# Side-chain swaps in a minibinder against an SLH domain-containing protein

The target is an SLH domain-containing protein from Acidobacteriota.

Target sequence: MPETPKEKLKKMTAWSSDPVLTEAEVDELLGQSSLMDAAGLGPLDEQWTPTYDLNAAAAAGWMIKAGRASELTEVDPPGSGIMTSQVFQNCLTLARVYRAKVRMSLSVR

Starting binder: SLSPLQTNELIFDALFAIAAELPDDVDAIVLLKIYQHLKKIAAGDTEENMEEIIRLASENGVDPDKTRERVQDFIDALN

Folding the sequences together gives this model.
């Protein structure tokens, strides 16, 4: 069974792992990444085949998670700040990976 | 000797080189695990972490020899 674009985005953002994304946030990320389909139709056309820039959506998702992680670094007793800053850095690094994939796909065109 | 900033850039370059070979929709947990292993290699824990990266990528369809080349290029750049 092929995965839906939403299921793919959920995996690409690790949506259920802390910092989590809500179902509504995943829907919003997906909608904001809409592309014209192979027939040249956009999302406002009822015959549009749902088509998305999932790398752009994933990059944005990881930036949301990074923002949530950054709030945790303000509660850094000695020792615990290492783990919260690592979560923040992980989110930024993943956002950077997906942002770089967007750039690569554009240059290949 | 490399600065911490230079080391972080090498880690990112290696991560991206491997990520570019993985399916576009690979579970991001796989990327996070590879990232942690690359950091351990940069800290000097090389052989076991290289084999784990190869295993993770192979489970997701990437040729082990190609992954080994990418990790070896990273190790060479650290030295």
């Amino acid at each position: 069974m092929p995965e839906t674009p939403k299921e793919k985005l959920k995996k690409m953002t690790a949506w259920s792992s802390d910092p989590v994304l809500t179902e509504a946030e995943v829907d919003e990320l997906l909608g904001q990444s809409s592309l014209m389909d192979a027939a040249g139709l956009g999302p406002l056309d009822e015959q549009w085949t749902p088509t998305y820039d999932l790398n752009a959506a994933a990059a944005a998702g990881w930036m949301i998670k990074a923002g949530r992680a950054s709030e945790l670094t303000e509660v850094d007793p000695p020792g615990s700040g290492i783990m919260t800053s690592q979560v923040f850095q992980n989110c930024l690094t993943l956002a950077r990976v997906y942002r770089a994939k967007v750039r690569m796909s554009l240059s290949v065109r | 000797s490399l600065s911490p900033l230079q080391t972080n850039e090498l880690i990112f370059d290696a991560l991206f080189a491997i990520a570019a070979e993985l399916p576009d929709d690979v579970d991001a947990i796989v990327l996070l695990k590879i990232y942690q292993h690359l950091k351990k290699i940069a800290a000097g824990d090389t052989e076991e972490n290289m084999e784990e990266i190869i295993r993770l990528a192979s489970e997701n369809g990437v040729d082990p020899d190609k992954t080994r080349e990418r990790v070896q290029d990273f190790i060479d750049a650290l030295n």

All structures here, and all verdicts on whether a swap strengthens or weakens binding, are computed rather than measured.

## The binder's loop and helix 2

The first mutant has tryptophan in place of Val26, and its interface is predicted to bind far worse than the starting design's. This loop valine only grazes the target's Lys11, Met12 and Tyr98. Tryptophan lies against target Tyr98 and Lys101, with a backbone hydrogen bond to Tyr98, but the neighboring binder Asp25 loses its backbone bond to target Lys11. The big ring probably gains its contacts by disturbing the loop.

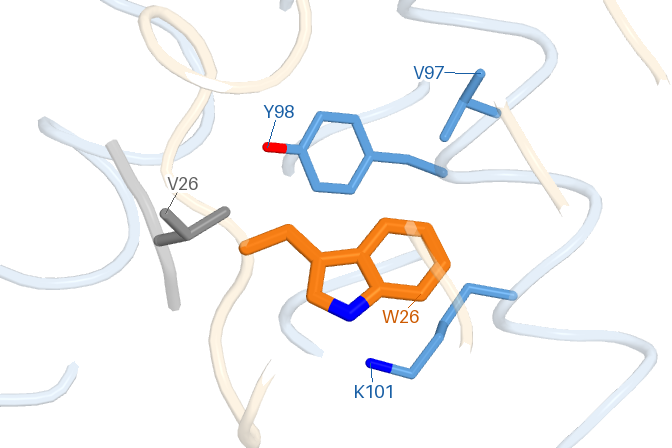
Tryptophan in place of Val26 near target Val97, Tyr98 and Lys101, with the old side chain gray, the new one orange and target residues blue. Dashes in these pictures mark polar contacts in a single prediction; the text goes by what most predictions agree on, which may be fewer bonds.

Given isoleucine in place of Leu22 and arginine in place of Lys39, the model expects improved binding. In the loop, Leu22 has no lasting contact, while isoleucine brushes target Lys101. On helix 2, Lys39 skims target Asn90, and arginine also reaches Gln86. Elsewhere, binder Asp24 now packs and hydrogen-bonds with target Asn55, and Asp25 gains a salt bridge to target Lys8. A better-seated loop may be the reason, though neither swap can be credited alone. Both carry forward in the best design so far.

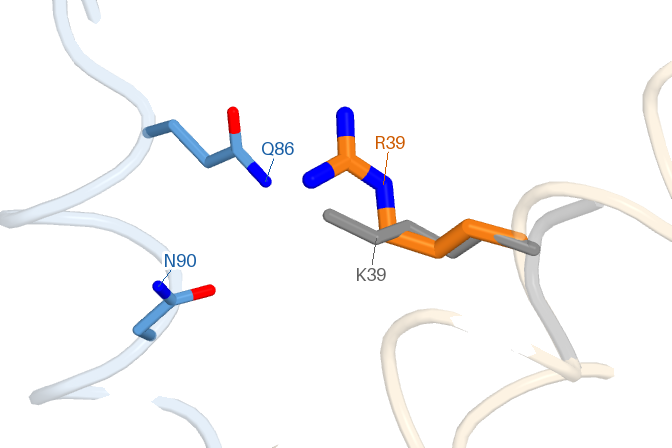
Arginine in place of Lys39, with target Gln86 and Asn90.

With tyrosine in place of Leu32, predicted affinity falls far below that of the best design so far. This helix 2 leucine rests against the target's Asn90 and Leu94, and the mutant cannot be placed on the target with confidence. A rigid ring with a polar tip may not fit the space leucine fills.

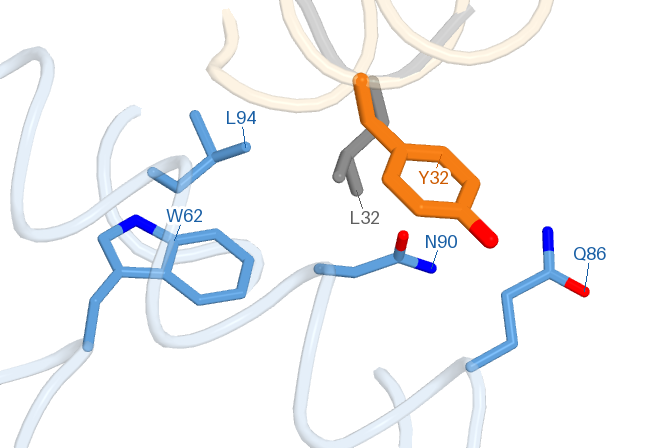
Tyrosine in place of Leu32, laid onto the earlier design's pose, with target Trp62, Gln86, Asn90 and Leu94.

What lysine in place of Ala28 does, basically, is cut predicted binding sharply. Ala28, on helix 2, tucks against target Met12 and Trp62, close enough for a backbone-to-backbone hydrogen bond with target Lys11. The mutant has no reliable docking. So close an approach probably leaves little room for a long, charged side chain.

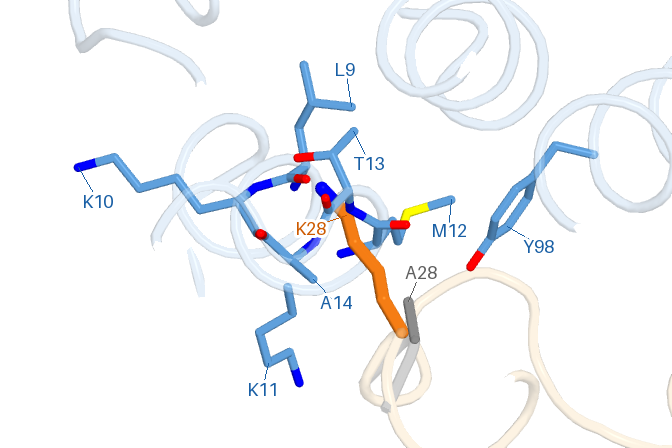
Lysine in place of Ala28, laid onto the earlier design's pose, with target residues including Lys11, Met12, Ala14 and Tyr98.

With lysine in place of Leu31, the modelled complex seems much more loosely bound. Leu31 makes a hydrophobic contact from helix 2 to target Leu94. The mutant docks differently, leaving the lysine near target Arg96, another positive charge. Burying a charge against leucine is costly, which could explain the move.

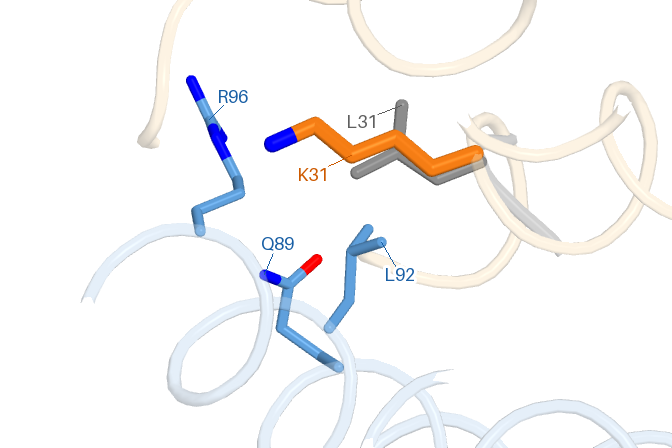
Lysine in place of Leu31, with the old binder laid onto the new pose, near target Gln89, Leu92 and Arg96.

## Helix 1 and the target's Arg96 to Met104 stretch

For the mutant with methionine in place of Ala20, the interface is predicted to bind worse. Alanine sits against target Met104, whereas methionine leans on target Lys101. Binder Leu32 picks up target Trp62, but the loop gives up Asp24's contacts with target Asn55 and Asp25's salt bridge to target Lys8. The added bulk seems to shift the binder at the loop's expense.

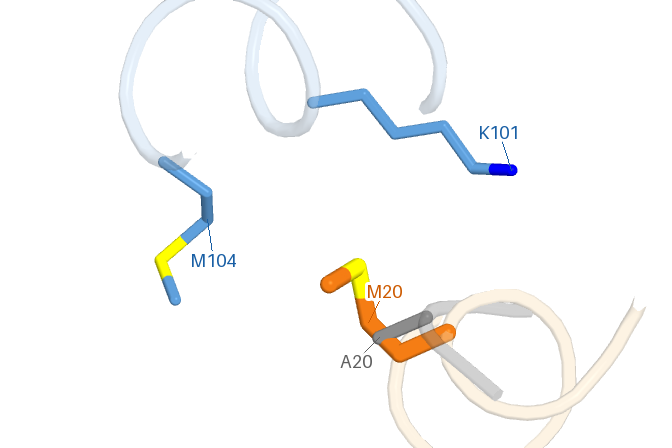
Methionine in place of Ala20, with target Lys101 and Met104.

Given glutamine in place of Glu9, the model expects greatly diminished binding. Glu9 forms a salt bridge with target Arg96, and the mutant yields no trustworthy pose. Glutamine has almost the same shape and can still hydrogen-bond, so the negative charge looks like the important feature.

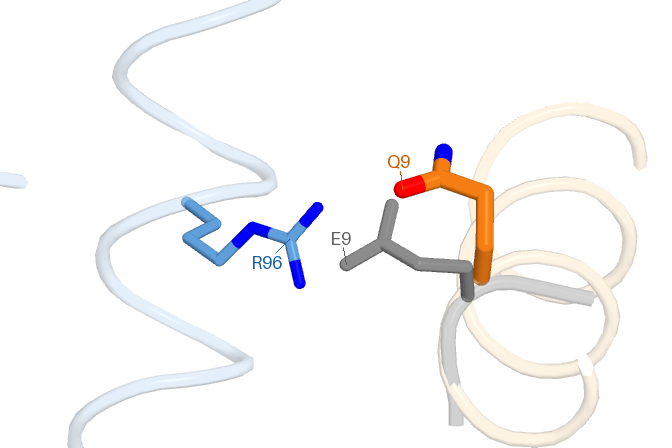
Glutamine in place of Glu9, with target Arg96.

Lysine in place of Glu9 also leaves predicted affinity far short of the best design so far. The salt bridge partner becomes a positive group that would face target Arg96, and again the docking is uncertain. Repulsion may contribute, but the glutamine result suggests that losing the acid is enough.

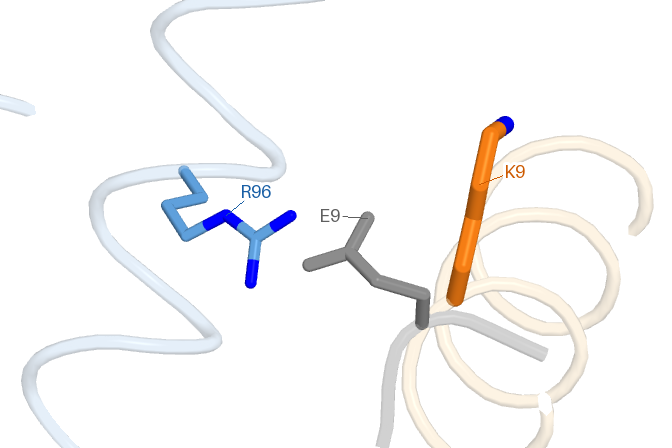
Lysine in place of Glu9, with target Arg96.

## The middle of both helices

Putting alanine in place of Phe12 and phenylalanine in place of Tyr35 reduces predicted binding drastically. On helix 1, Phe12 covers target Arg96 and Val97. On helix 2, Tyr35 lies against target Asn90 and Thr93 and hydrogen-bonds to the threonine. The swaps remove a whole ring and a hydroxyl, and the model finds no convincing placement. This mutant cannot tell us how much each loss matters.

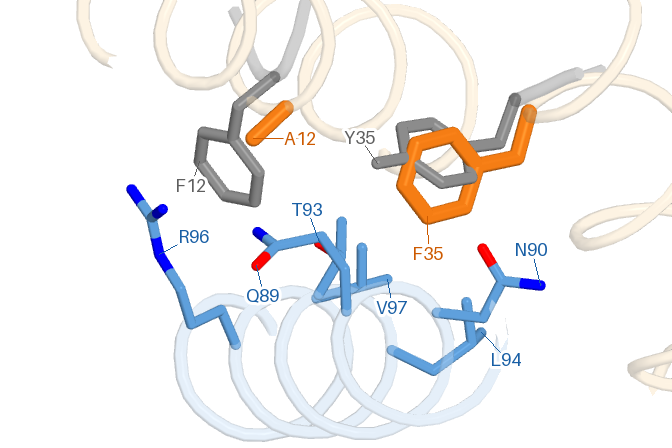
Alanine in place of Phe12 and phenylalanine in place of Tyr35, with target residues including Asn90, Thr93, Arg96 and Val97.

With valine in place of Leu32, the complex seems far more loosely bound in the prediction. No dependable pose replaces the one in which leucine meets target Asn90 and Leu94. Valine is hydrophobic too, but shorter and branched next to the backbone. Taken with tyrosine, this points to a site that is particular about shape.

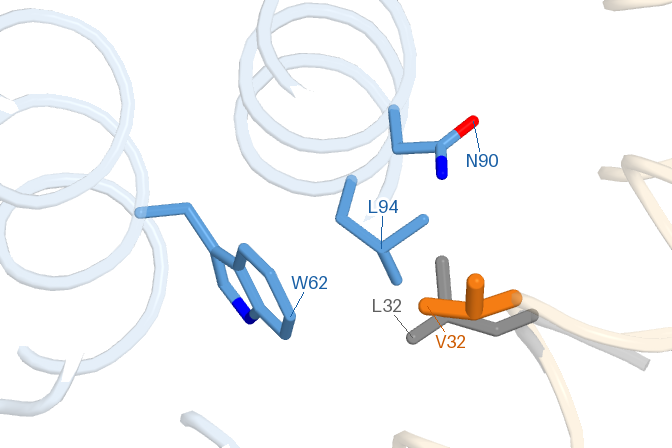
Valine in place of Leu32, with target Trp62, Asn90 and Leu94.

For the mutant with glutamine in place of Ala19, the interface is expected to bind much worse. Ala19, on helix 1, hydrogen-bonds to target Lys101 through its backbone, and the mutant's docking is unresolved. Glutamine has the same backbone atoms, so my guess is that its longer side chain keeps the helix from getting close enough.

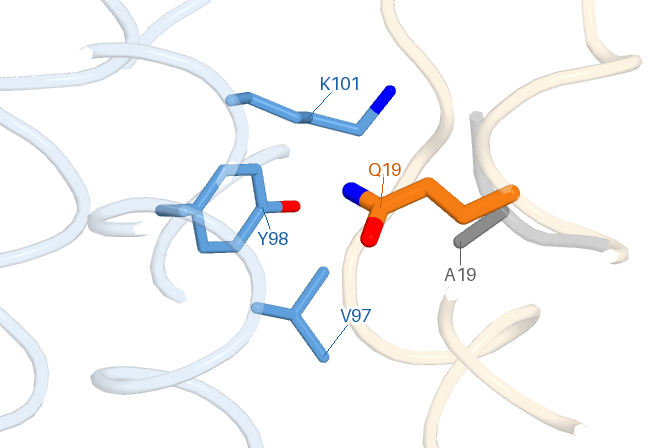
Glutamine in place of Ala19, laid onto the earlier design's pose, with target Val97, Tyr98 and Lys101.

Given methionine in place of Phe12, the model expects a steep drop in binding. It cannot settle on a pose for this mutant. Methionine keeps the hydrophobic character, but a flexible chain is probably a poor substitute for a flat ring against target Arg96 and Val97. That fits the earlier alanine result, though it leaves the role of Tyr35's hydroxyl open.

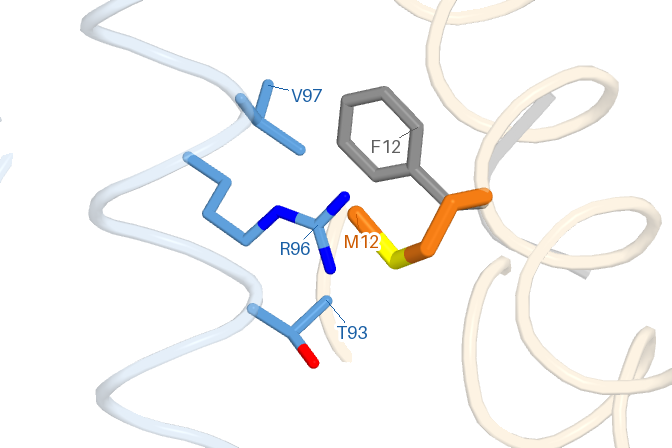
Methionine in place of the binder's Phe12, with target Thr93, Arg96 and Val97.

Predicted affinity with isoleucine in place of Leu32 is far below that of the best design so far. This time there is a pose to read: isoleucine keeps target Leu94 and touches Trp62, but loses Asn90. Since the two side chains are isomers, size alone cannot be the issue. Tyrosine, valine and isoleucine together suggest that the site prefers leucine's particular reach and branching.

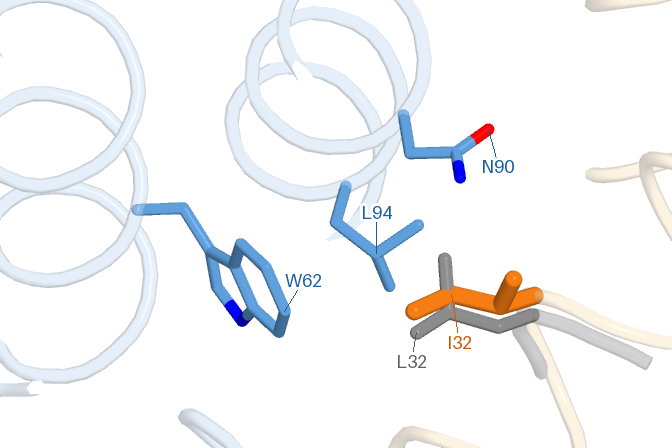
Isoleucine in place of Leu32, with target Trp62, Asn90 and Leu94.

## Other positions along the helices and loop

What leucine in place of Ile11 does is boost predicted binding. Neither side chain at this helix 1 position keeps up any contact with the target, so the contacts do not explain the gain. Leucine generally suits a helix better than isoleucine and might steady the binder's fold. The swap joins Ile22 and Arg39 in the best design so far.

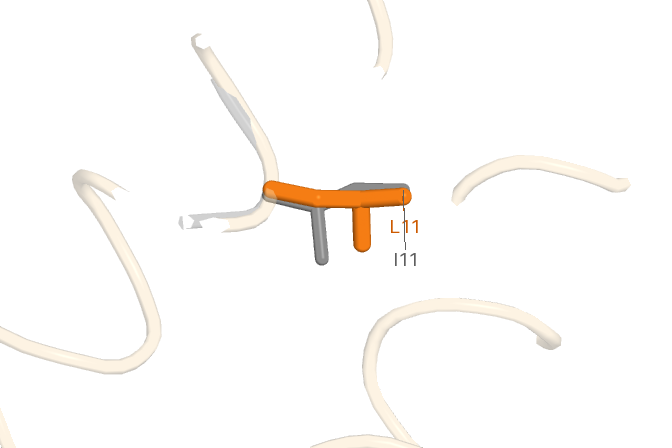
Leucine in place of the binder's Ile11, with no target residue close enough to be drawn.

With methionine in place of Phe12 and methionine in place of Asp24, the modelled complex seems much more loosely bound. Besides the ring on target Arg96 and Val97, this removes the loop acid that salt-bridges to target Lys101 and packs and hydrogen-bonds with Asn55. No credible pose emerges. The Phe12 swap was already very damaging alone, so we learn little about Asp24.

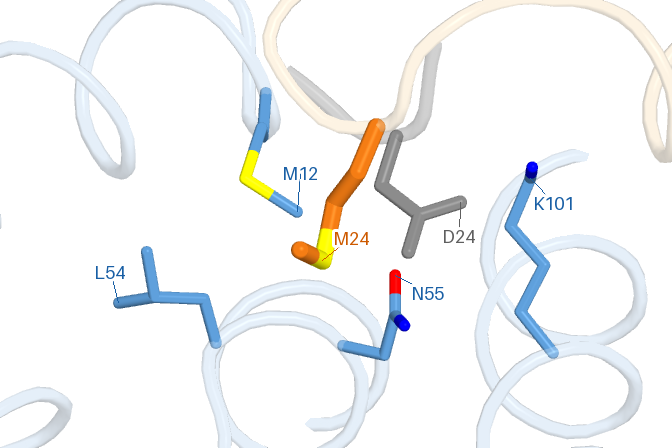
Methionine in place of Asp24, with target Met12, Leu54, Asn55 and Lys101.

For the mutant with aspartate in place of Lys40, the interface is predicted to bind better. Neither residue at this helix 2 position holds a contact with the target, and binder Gln36 even loses its hydrogen bond to target Asn90, so the contacts offer no explanation. One possibility is that a more negative binder suits a target face rich in lysine and arginine. Asp40 is kept in the best design so far.

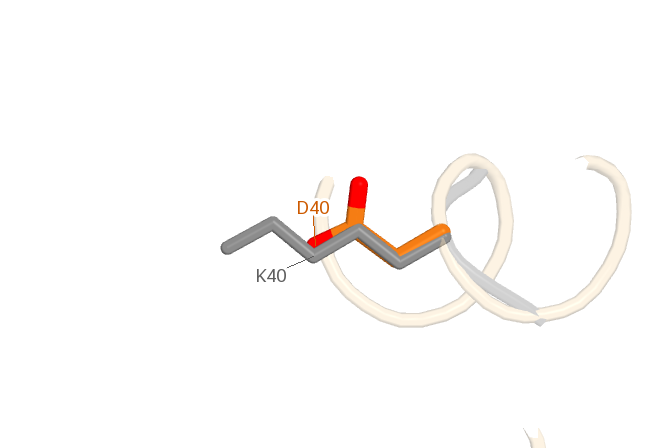
Aspartate in place of Lys40, with no target residue near enough to be drawn.

Given valine in place of Phe16, the model expects diminished binding. From helix 1, the ring spans target Val97, Ala100 and Lys101. Valine keeps Val97 and Ala100 but trades Lys101 for Met104, and binder Asp25 stops packing against target Met12. The smaller side chain probably covers this patch less well, so Phe16 stays.

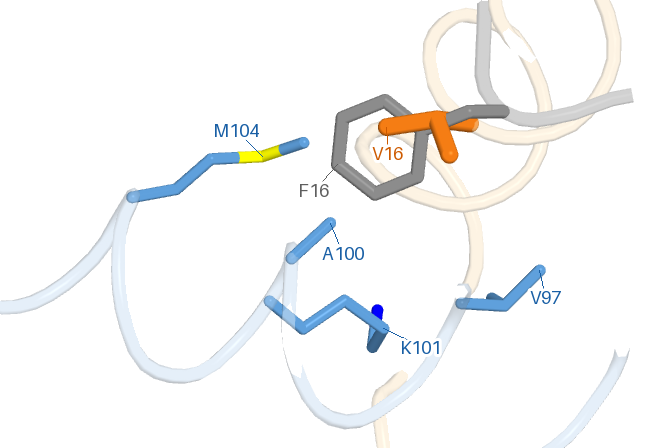
Valine in place of Phe16, with target Val97, Ala100, Lys101 and Met104.

## The whole interface

The best design overall carries Leu11, Ile22, Arg39 and Asp40. It is predicted to bind far better than the starting design, and its modelled interface is confident. In that model, Ile22 makes a backbone hydrogen bond to target Lys101, and Arg39 packs and hydrogen-bonds with target Gln86.

Final binder: SLSPLQTNELLFDALFAIAAEIPDDVDAIVLLKIYQHLRDIAAGDTEENMEEIIRLASENGVDPDKTRERVQDFIDALN

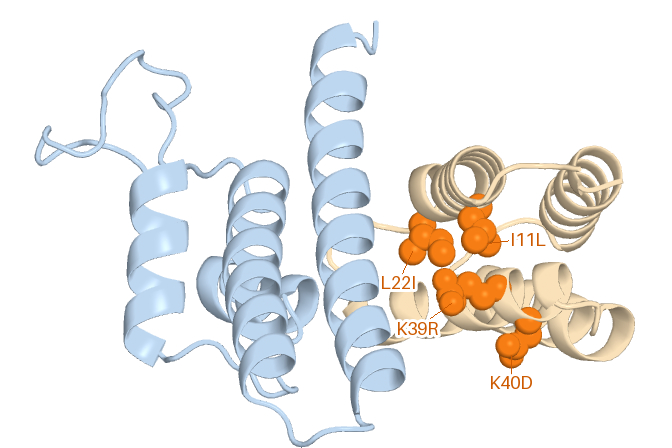
The whole final complex, with the target pale blue, the binder pale orange and the side chains that differ from the start as orange spheres.

So what does this target want? On the binder's helix 1, the predictions favor an acid at position 9 facing target Arg96, and phenylalanines at 12 and 16 over the stretch from Arg96 to Lys101. They favor small residues at 19 and 20, beside target Lys101 and Met104. On helix 2, they favor alanine at 28 against target Met12 and Trp62, and leucines at 31 and 32 against target Leu94, with even close relatives faring poorly at 32.

The favored design also keeps Tyr35 on target Thr93, and the loop acids Asp24 and Asp25 paired with target Lys101 and Lys8, although no mutant tests these singly.

The predictions argue against extra bulk at 19, 20, 26 or 28, a positive charge at 9, 28 or 31, and giving up either the acid at 9 or the rings at 12 and 16. They favor leaving those contacts intact and varying the edges and non-contacting positions, which is where the predicted gains arise.